Scientist: The target is a CopY family transcriptional regulator from Acidobacteriota, possibly a single domain, and the binder is a 65-residue minibinder.

Target sequence: MWLKRKFGAPQALVEQLGALESELMERIWARGETSVRDLHNEIAPRLAYTTVMTTLDRLFKKGLLDRRALGRAFYYTPTVSKRDYNQQLAQHLFGIAVEESGSKQALLSCFVDYVTDADRKLLDDLDELVKAKKRTLRLSK

Starting binder: HDSPAEKARKKAIKIVIIVLAISNYILPYLYEYGDQNDPLIKRVMNRLEKLIDRLQKKLQRLLAQ

Where do they meet?

Colleague: Mostly along target helices. The binder's first helix lies against a hydrophobic stretch including target L93, F94, L107, F111 and Y114. Its second reaches target L122 and L129, beside acidic D119, D125 and E128. Every structure and verdict on binding here comes from computation, and none from experiment. Each step modifies the reference, meaning the best design so far.

Scientist: Take L20S+L55P+L59K. Binder L20 grazes target A90, L55 rests on target Y114, and L59 has no lasting contact.

Colleague: Predicted affinity decreases sharply, and no reliable pose emerges. Proline could disrupt the second helix, and the other substitutions remove hydrophobic surface, but their effects can't be separated.

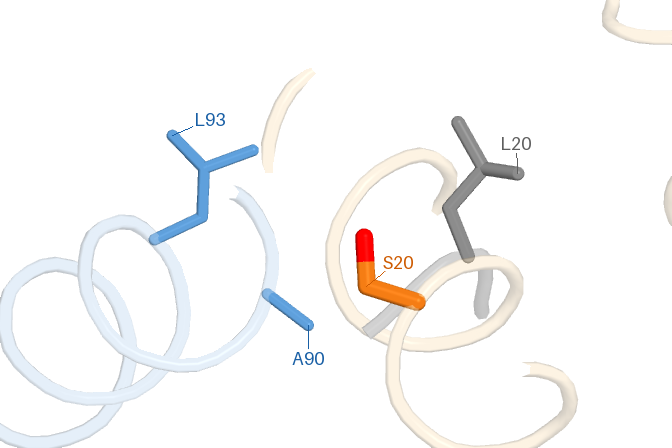
L20S near target A90 and L93, with the old side chain gray, the new one orange and target residues blue. In every panel, a dashed line is a polar contact in that particular model; the description keeps to bonds found in a majority of the models.

Scientist: What about V19A+Y25L+L63Q? V19 sits against target F111 and Y114, Y25 against Q91 and F94, and L63 against Q16.

Colleague: That is predicted to bind worse. A19 keeps only Y114, L25 keeps only F94, and Q63 hardly reaches Q16. Each position gives up some packing, so the cost may be shared.

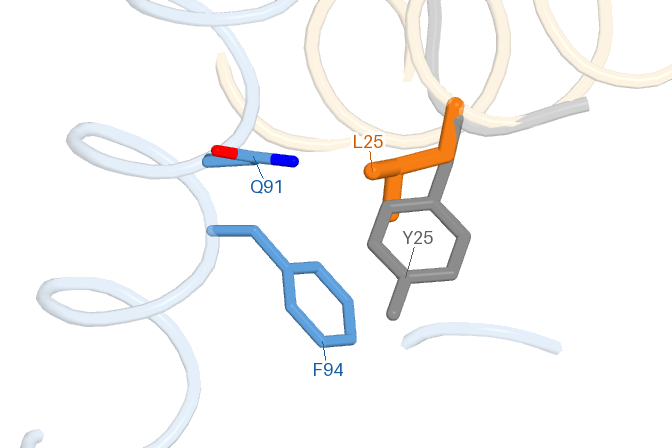
Y25L beside target Q91 and F94.

Scientist: Q60 touches and hydrogen-bonds to target S22. What does Q60G do?

Colleague: Predicted affinity is about the same, so the reference stands. Glycine just brushes target L17 and G18, while binder A21 picks up target L93. The hydrogen bond seems dispensable, perhaps because water can replace it.

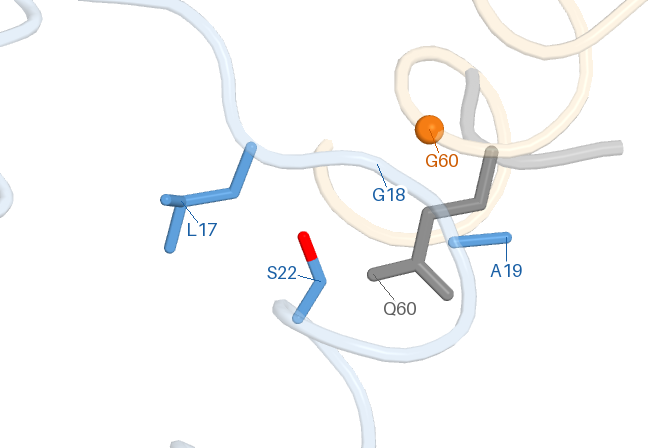
Q60G near target L17, G18, A19 and S22.

Scientist: Consider V19I+L40K. V19 contacts target F111 and Y114, and L40 lies on D125, E128 and L129.

Colleague: The modelled interaction gets weaker, with no dependable pose to inspect. Isoleucine might crowd the aromatic rings, or lysine might replace leucine's packing poorly.

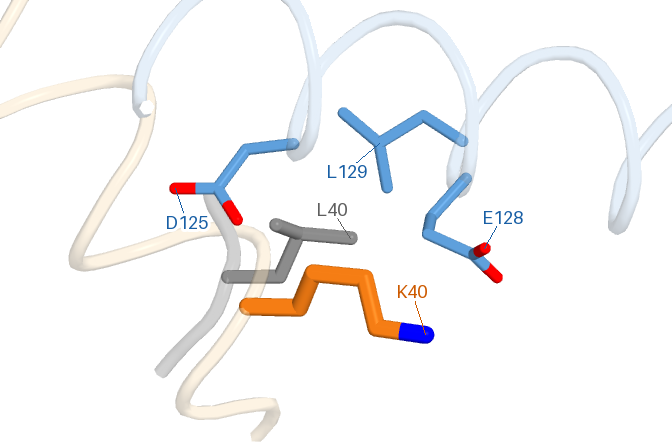
L40K beside target D125, E128 and L129.

Scientist: And I22K alone? I22 nestles among target F94, L108 and F111.

Colleague: The modelled interface deteriorates severely, and the binder has no convincing placement. The likely cause is a charge entering a hydrophobic pocket, where it would shed water without finding a partner.

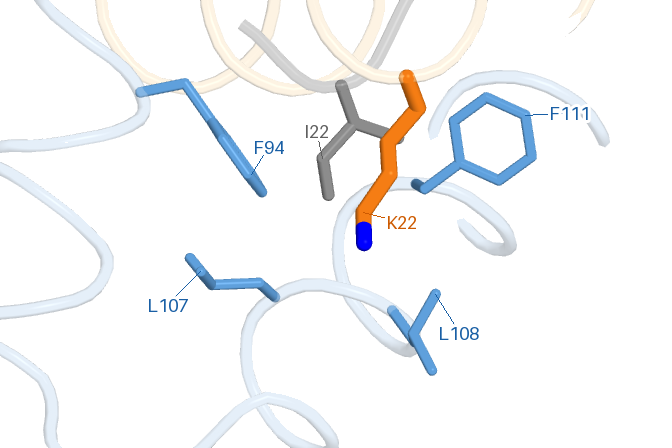
I22K among target F94, L107, L108 and F111.

Scientist: How does A21E+L51F fare? A21 meets target A90 and F94, while L51 only skims Y114, V115 and L122.

Colleague: Predicted binding hardly changes, and neither is kept. E21 retains alanine's partners, and F51 settles against target Y114, V115, D119 and L122. The salt bridge to D119 passes from binder R47 to R54, and L40 loses target D125. Gains and losses may cancel.

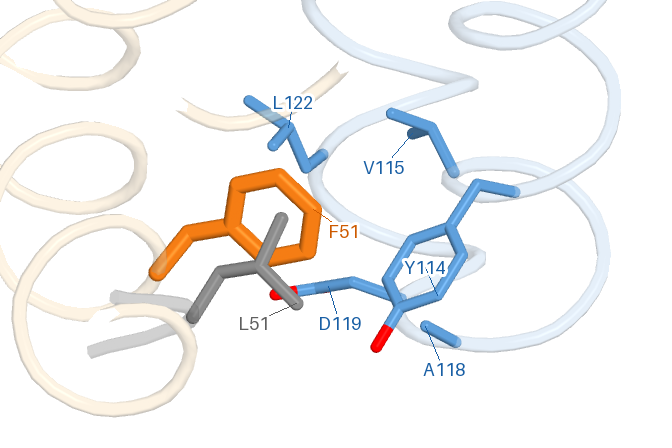
L51F with target Y114, V115, A118, D119 and L122.

Scientist: Then A21V+L40K+R47A. A21 touches target A90 and F94, and L40 touches D125, E128 and L129. R47 forms a salt bridge with D119 and leans on L122 and the like-charged K121.

Colleague: Predicted affinity decreases. V21 trades A90 for target L93, K40 keeps its neighbours and adds a salt bridge to E128, and A47 retains only L122. Losing arginine's reach could outweigh the new bridge. Both designs with L40K fall behind, though neither isolates it.

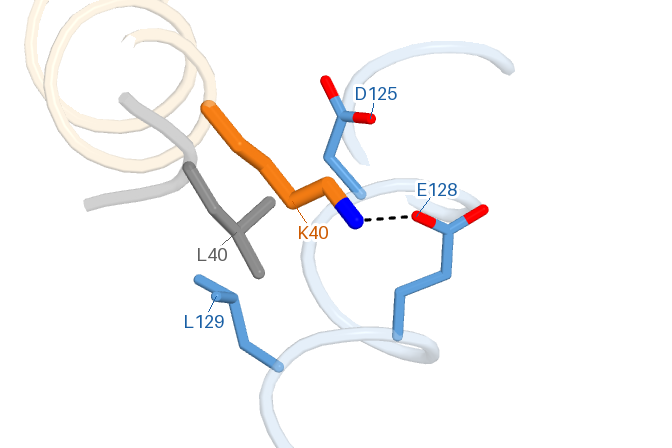
L40K and the nearby target residues D125, E128 and L129.

Scientist: In I13M+L51T, I13 has no persistent target contact, and L51 lightly touches target Y114, V115 and L122. What happens?

Colleague: The binder is predicted to bind worse. M13 remains uninvolved, T51 grazes target Y114, D119 and L122, and binder R54 gains a hydrogen bond to Y114. These contacts don't explain the decline. Threonine's poorer fit in helices is one possibility.

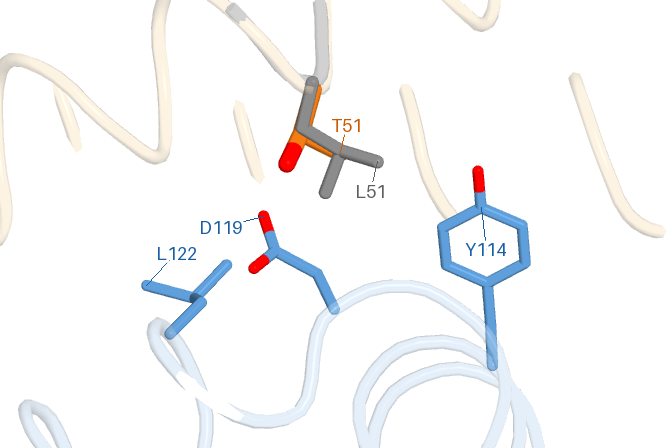
L51T near target Y114, D119 and L122, with the old binder laid onto the new pose.

Scientist: N24 makes only glancing contact with target N86, Q87 and A90. What comes of N24L?

Colleague: Predicted affinity increases, making this the reference. L24 fits against target N86, L89 and A90, and binder L20 and A21 both engage target L93. Leucine probably supplies nonpolar surface that asparagine lacks and helps seat the neighbouring turn of helix.

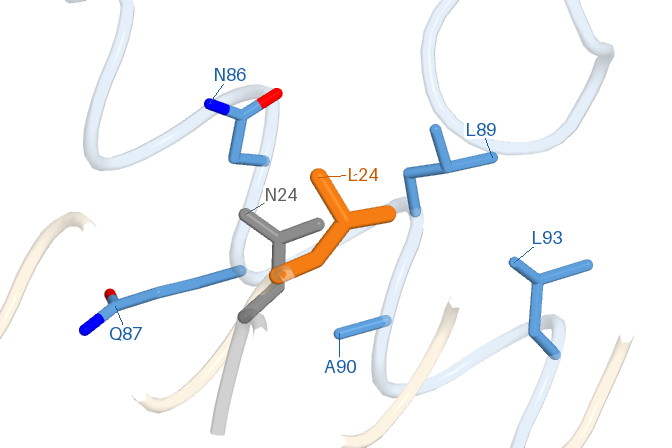
N24L with target N86, Q87, L89, A90 and L93.

Scientist: In this reference, I22 contacts target L107 and F111. Suppose we take I22F.

Colleague: The modelled interaction is essentially unchanged, so isoleucine stays. F22 reaches target F94 and L108 as well, and binder I17 picks up target F7. The pocket apparently accepts a larger hydrophobic residue without rewarding it.

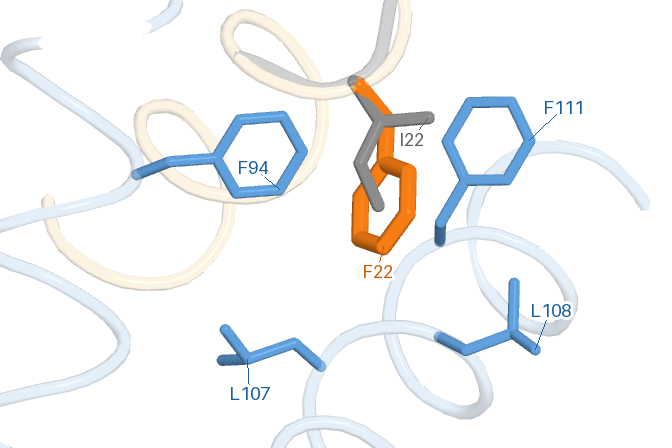
I22F among target F94, L107, L108 and F111.

Scientist: What about L24V+Y25H? L24 lies against target N86, L89 and A90, and Y25 against A90 and F94.

Colleague: It is predicted to bind far worse, and the pose shifts. V24 contacts target Q87 instead, and H25 scarcely meets Q91. Binder L20 and A21 move from target L93 to A90, while I26 loses F111. Binder Q56 gains a hydrogen bond to target R83's backbone, but the smaller pair seems unable to hold the helix in place.

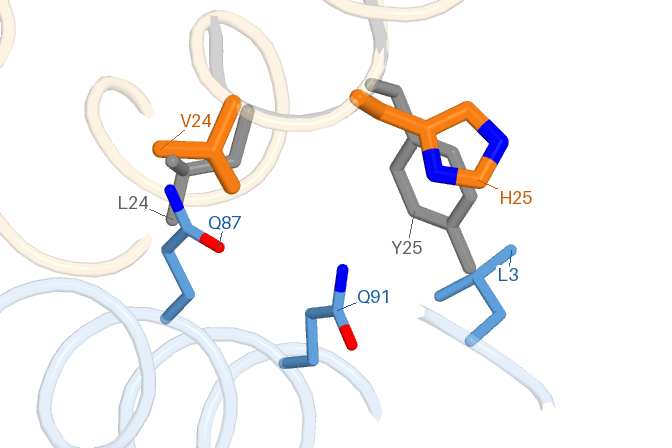
L24V+Y25H with target L3, Q87 and Q91, the old binder laid onto the new pose.

Scientist: Next is P28V+Q56K. P28 has no consistent contact, and Q56 brushes target Q16 and L89.

Colleague: The modelled interface improves, and both enter the reference. V28 rests on target N86 and Q87, K56 only skims L89, and binder R43 adds packing against target D125. Valine plausibly extends the contact surface and restores a backbone hydrogen-bond donor that proline lacks, but lysine may contribute too.

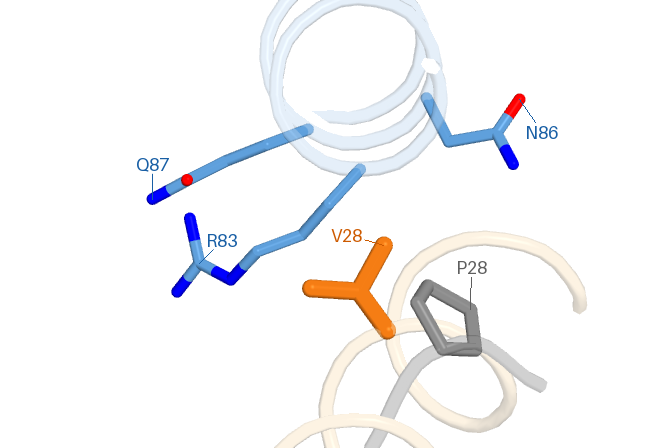
P28V beside target R83, N86 and Q87.

Scientist: R43 lies against target D125 and forms a salt bridge with it. How does R43G compare?

Colleague: Predicted affinity stays roughly level, and arginine is retained. G43 has no stable contact. Binder R47 loses its own bridge to D125, but moves away from target K121's positive charge and packs against D119. These bridges appear to contribute little overall.

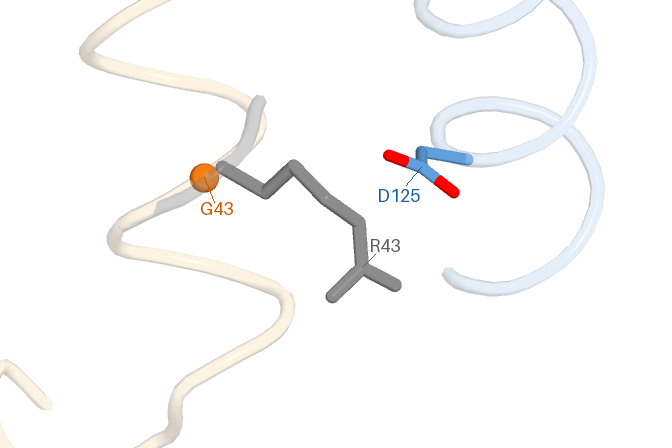
R43G opposite target D125.

Scientist: Take I22F+Y25D+Y31E. Here I22 contacts target L107, L108 and F111, Y25 just grazes A90, and Y31 grazes K82 and N86.

Colleague: The modelled interaction gets stronger, and this becomes the reference. F22 adds target F94, D25 also meets F94, and E31 lightly touches R83. Binder V28 gains R83, I18 loses target A97, and R54 takes over the D119 bridge from R47. Added negative charge may suit the area around R83. Since I22F alone was neutral earlier, the gain may lie in the other substitutions or the combination.

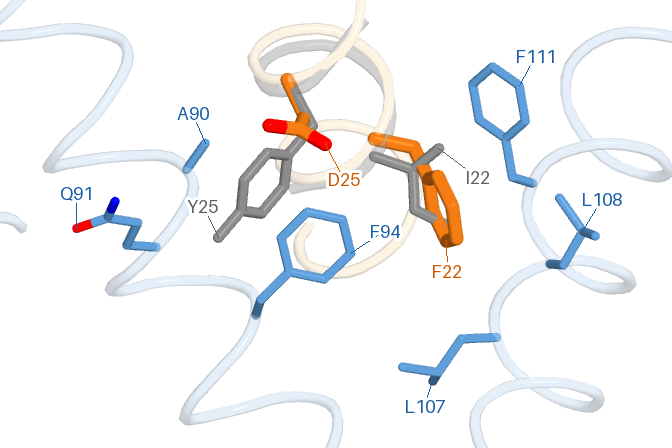
I22F+Y25D with target A90, Q91, F94, L107, L108 and F111.

Scientist: And L24M+E31Y+Q60N? L24 contacts target N86, L89 and A90, and E31 brushes R83. Q60 now hydrogen-bonds to target L17's backbone and touches G18.

Colleague: Predicted affinity decreases steeply. Yet M24 keeps the same partners and N60 keeps the hydrogen bond, though not G18. Y31 has no lasting contact, and binder V28 loses R83. A looser hold near R83 may matter, but these modest changes don't account for so large a drop.

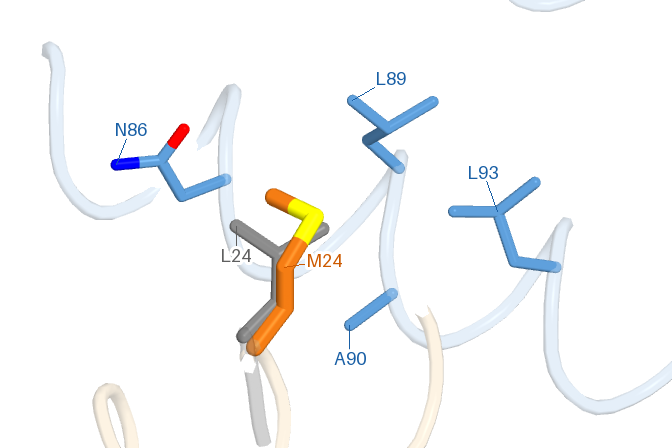
L24M beside target N86, L89, A90 and L93.

Scientist: What happens with I18Y+V19Y+R47N? I18 sits on target L107 and C110, and V19 on F111 and Y114. R47 touches K121 and L122 and bridges to D125.

Colleague: The modelled interface deteriorates greatly, leaving no trustworthy pose. The tyrosines may be too bulky for the closely packed centre, and asparagine lacks arginine's length and charge. No single substitution can be blamed.

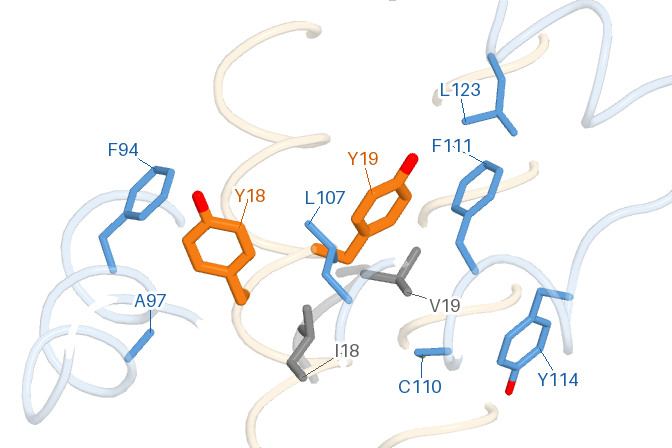
I18Y+V19Y with target F94, A97, L107, C110, F111, Y114 and L123.

Scientist: Which design comes out best overall?

Colleague: The one carrying I22F+N24L+Y25D+P28V+Y31E+Q56K. It is predicted to bind far better than the start, with a confidently modelled interface.

Final binder: HDSPAEKARKKAIKIVIIVLAFSLDILVYLEEYGDQNDPLIKRVMNRLEKLIDRLKKKLQRLLAQ

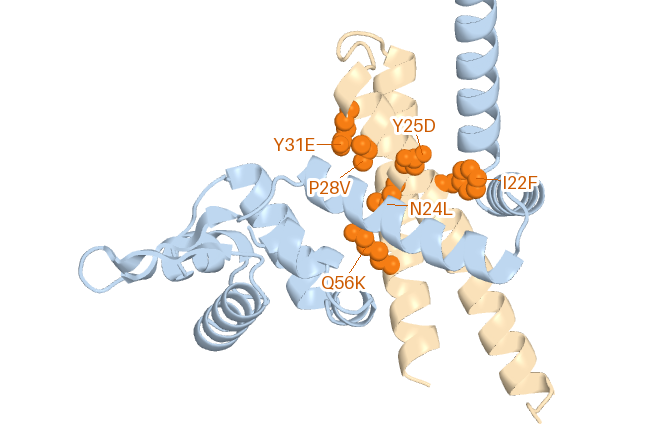
The whole final complex, with the target pale blue, the binder pale orange and side chains that differ from the start as orange spheres.

Scientist: So what does this target want from a binder?

Colleague: The predictions favor a hydrophobic face on the first helix. Binder I15, I18, V19 and I26 cover target L107, C110, F111 and Y114, while I17, L20 and A21 cover L93. Position 22 suits isoleucine or phenylalanine, and leucine at 24 is the clearest single gain. The best design extends this face with V28 and has acidic residues at 25 and 31, though their separate contributions are unresolved. Nearby, binder E32 pairs with target R83.

On the second helix, the favored design keeps hydrophobic L40, I41, L48 and L55 against target L129, L122 and Y114. Its arginines face the target's acidic residues, although the R43 salt bridge, like the Q60 hydrogen bond, appears expendable.

The predictions argue most directly against lysine at 22. More tentatively, because these came in combinations, they disfavor tyrosines at 18 and 19, other replacements for V19 or L24, lysine at 40, short side chains at 47 and proline at 55.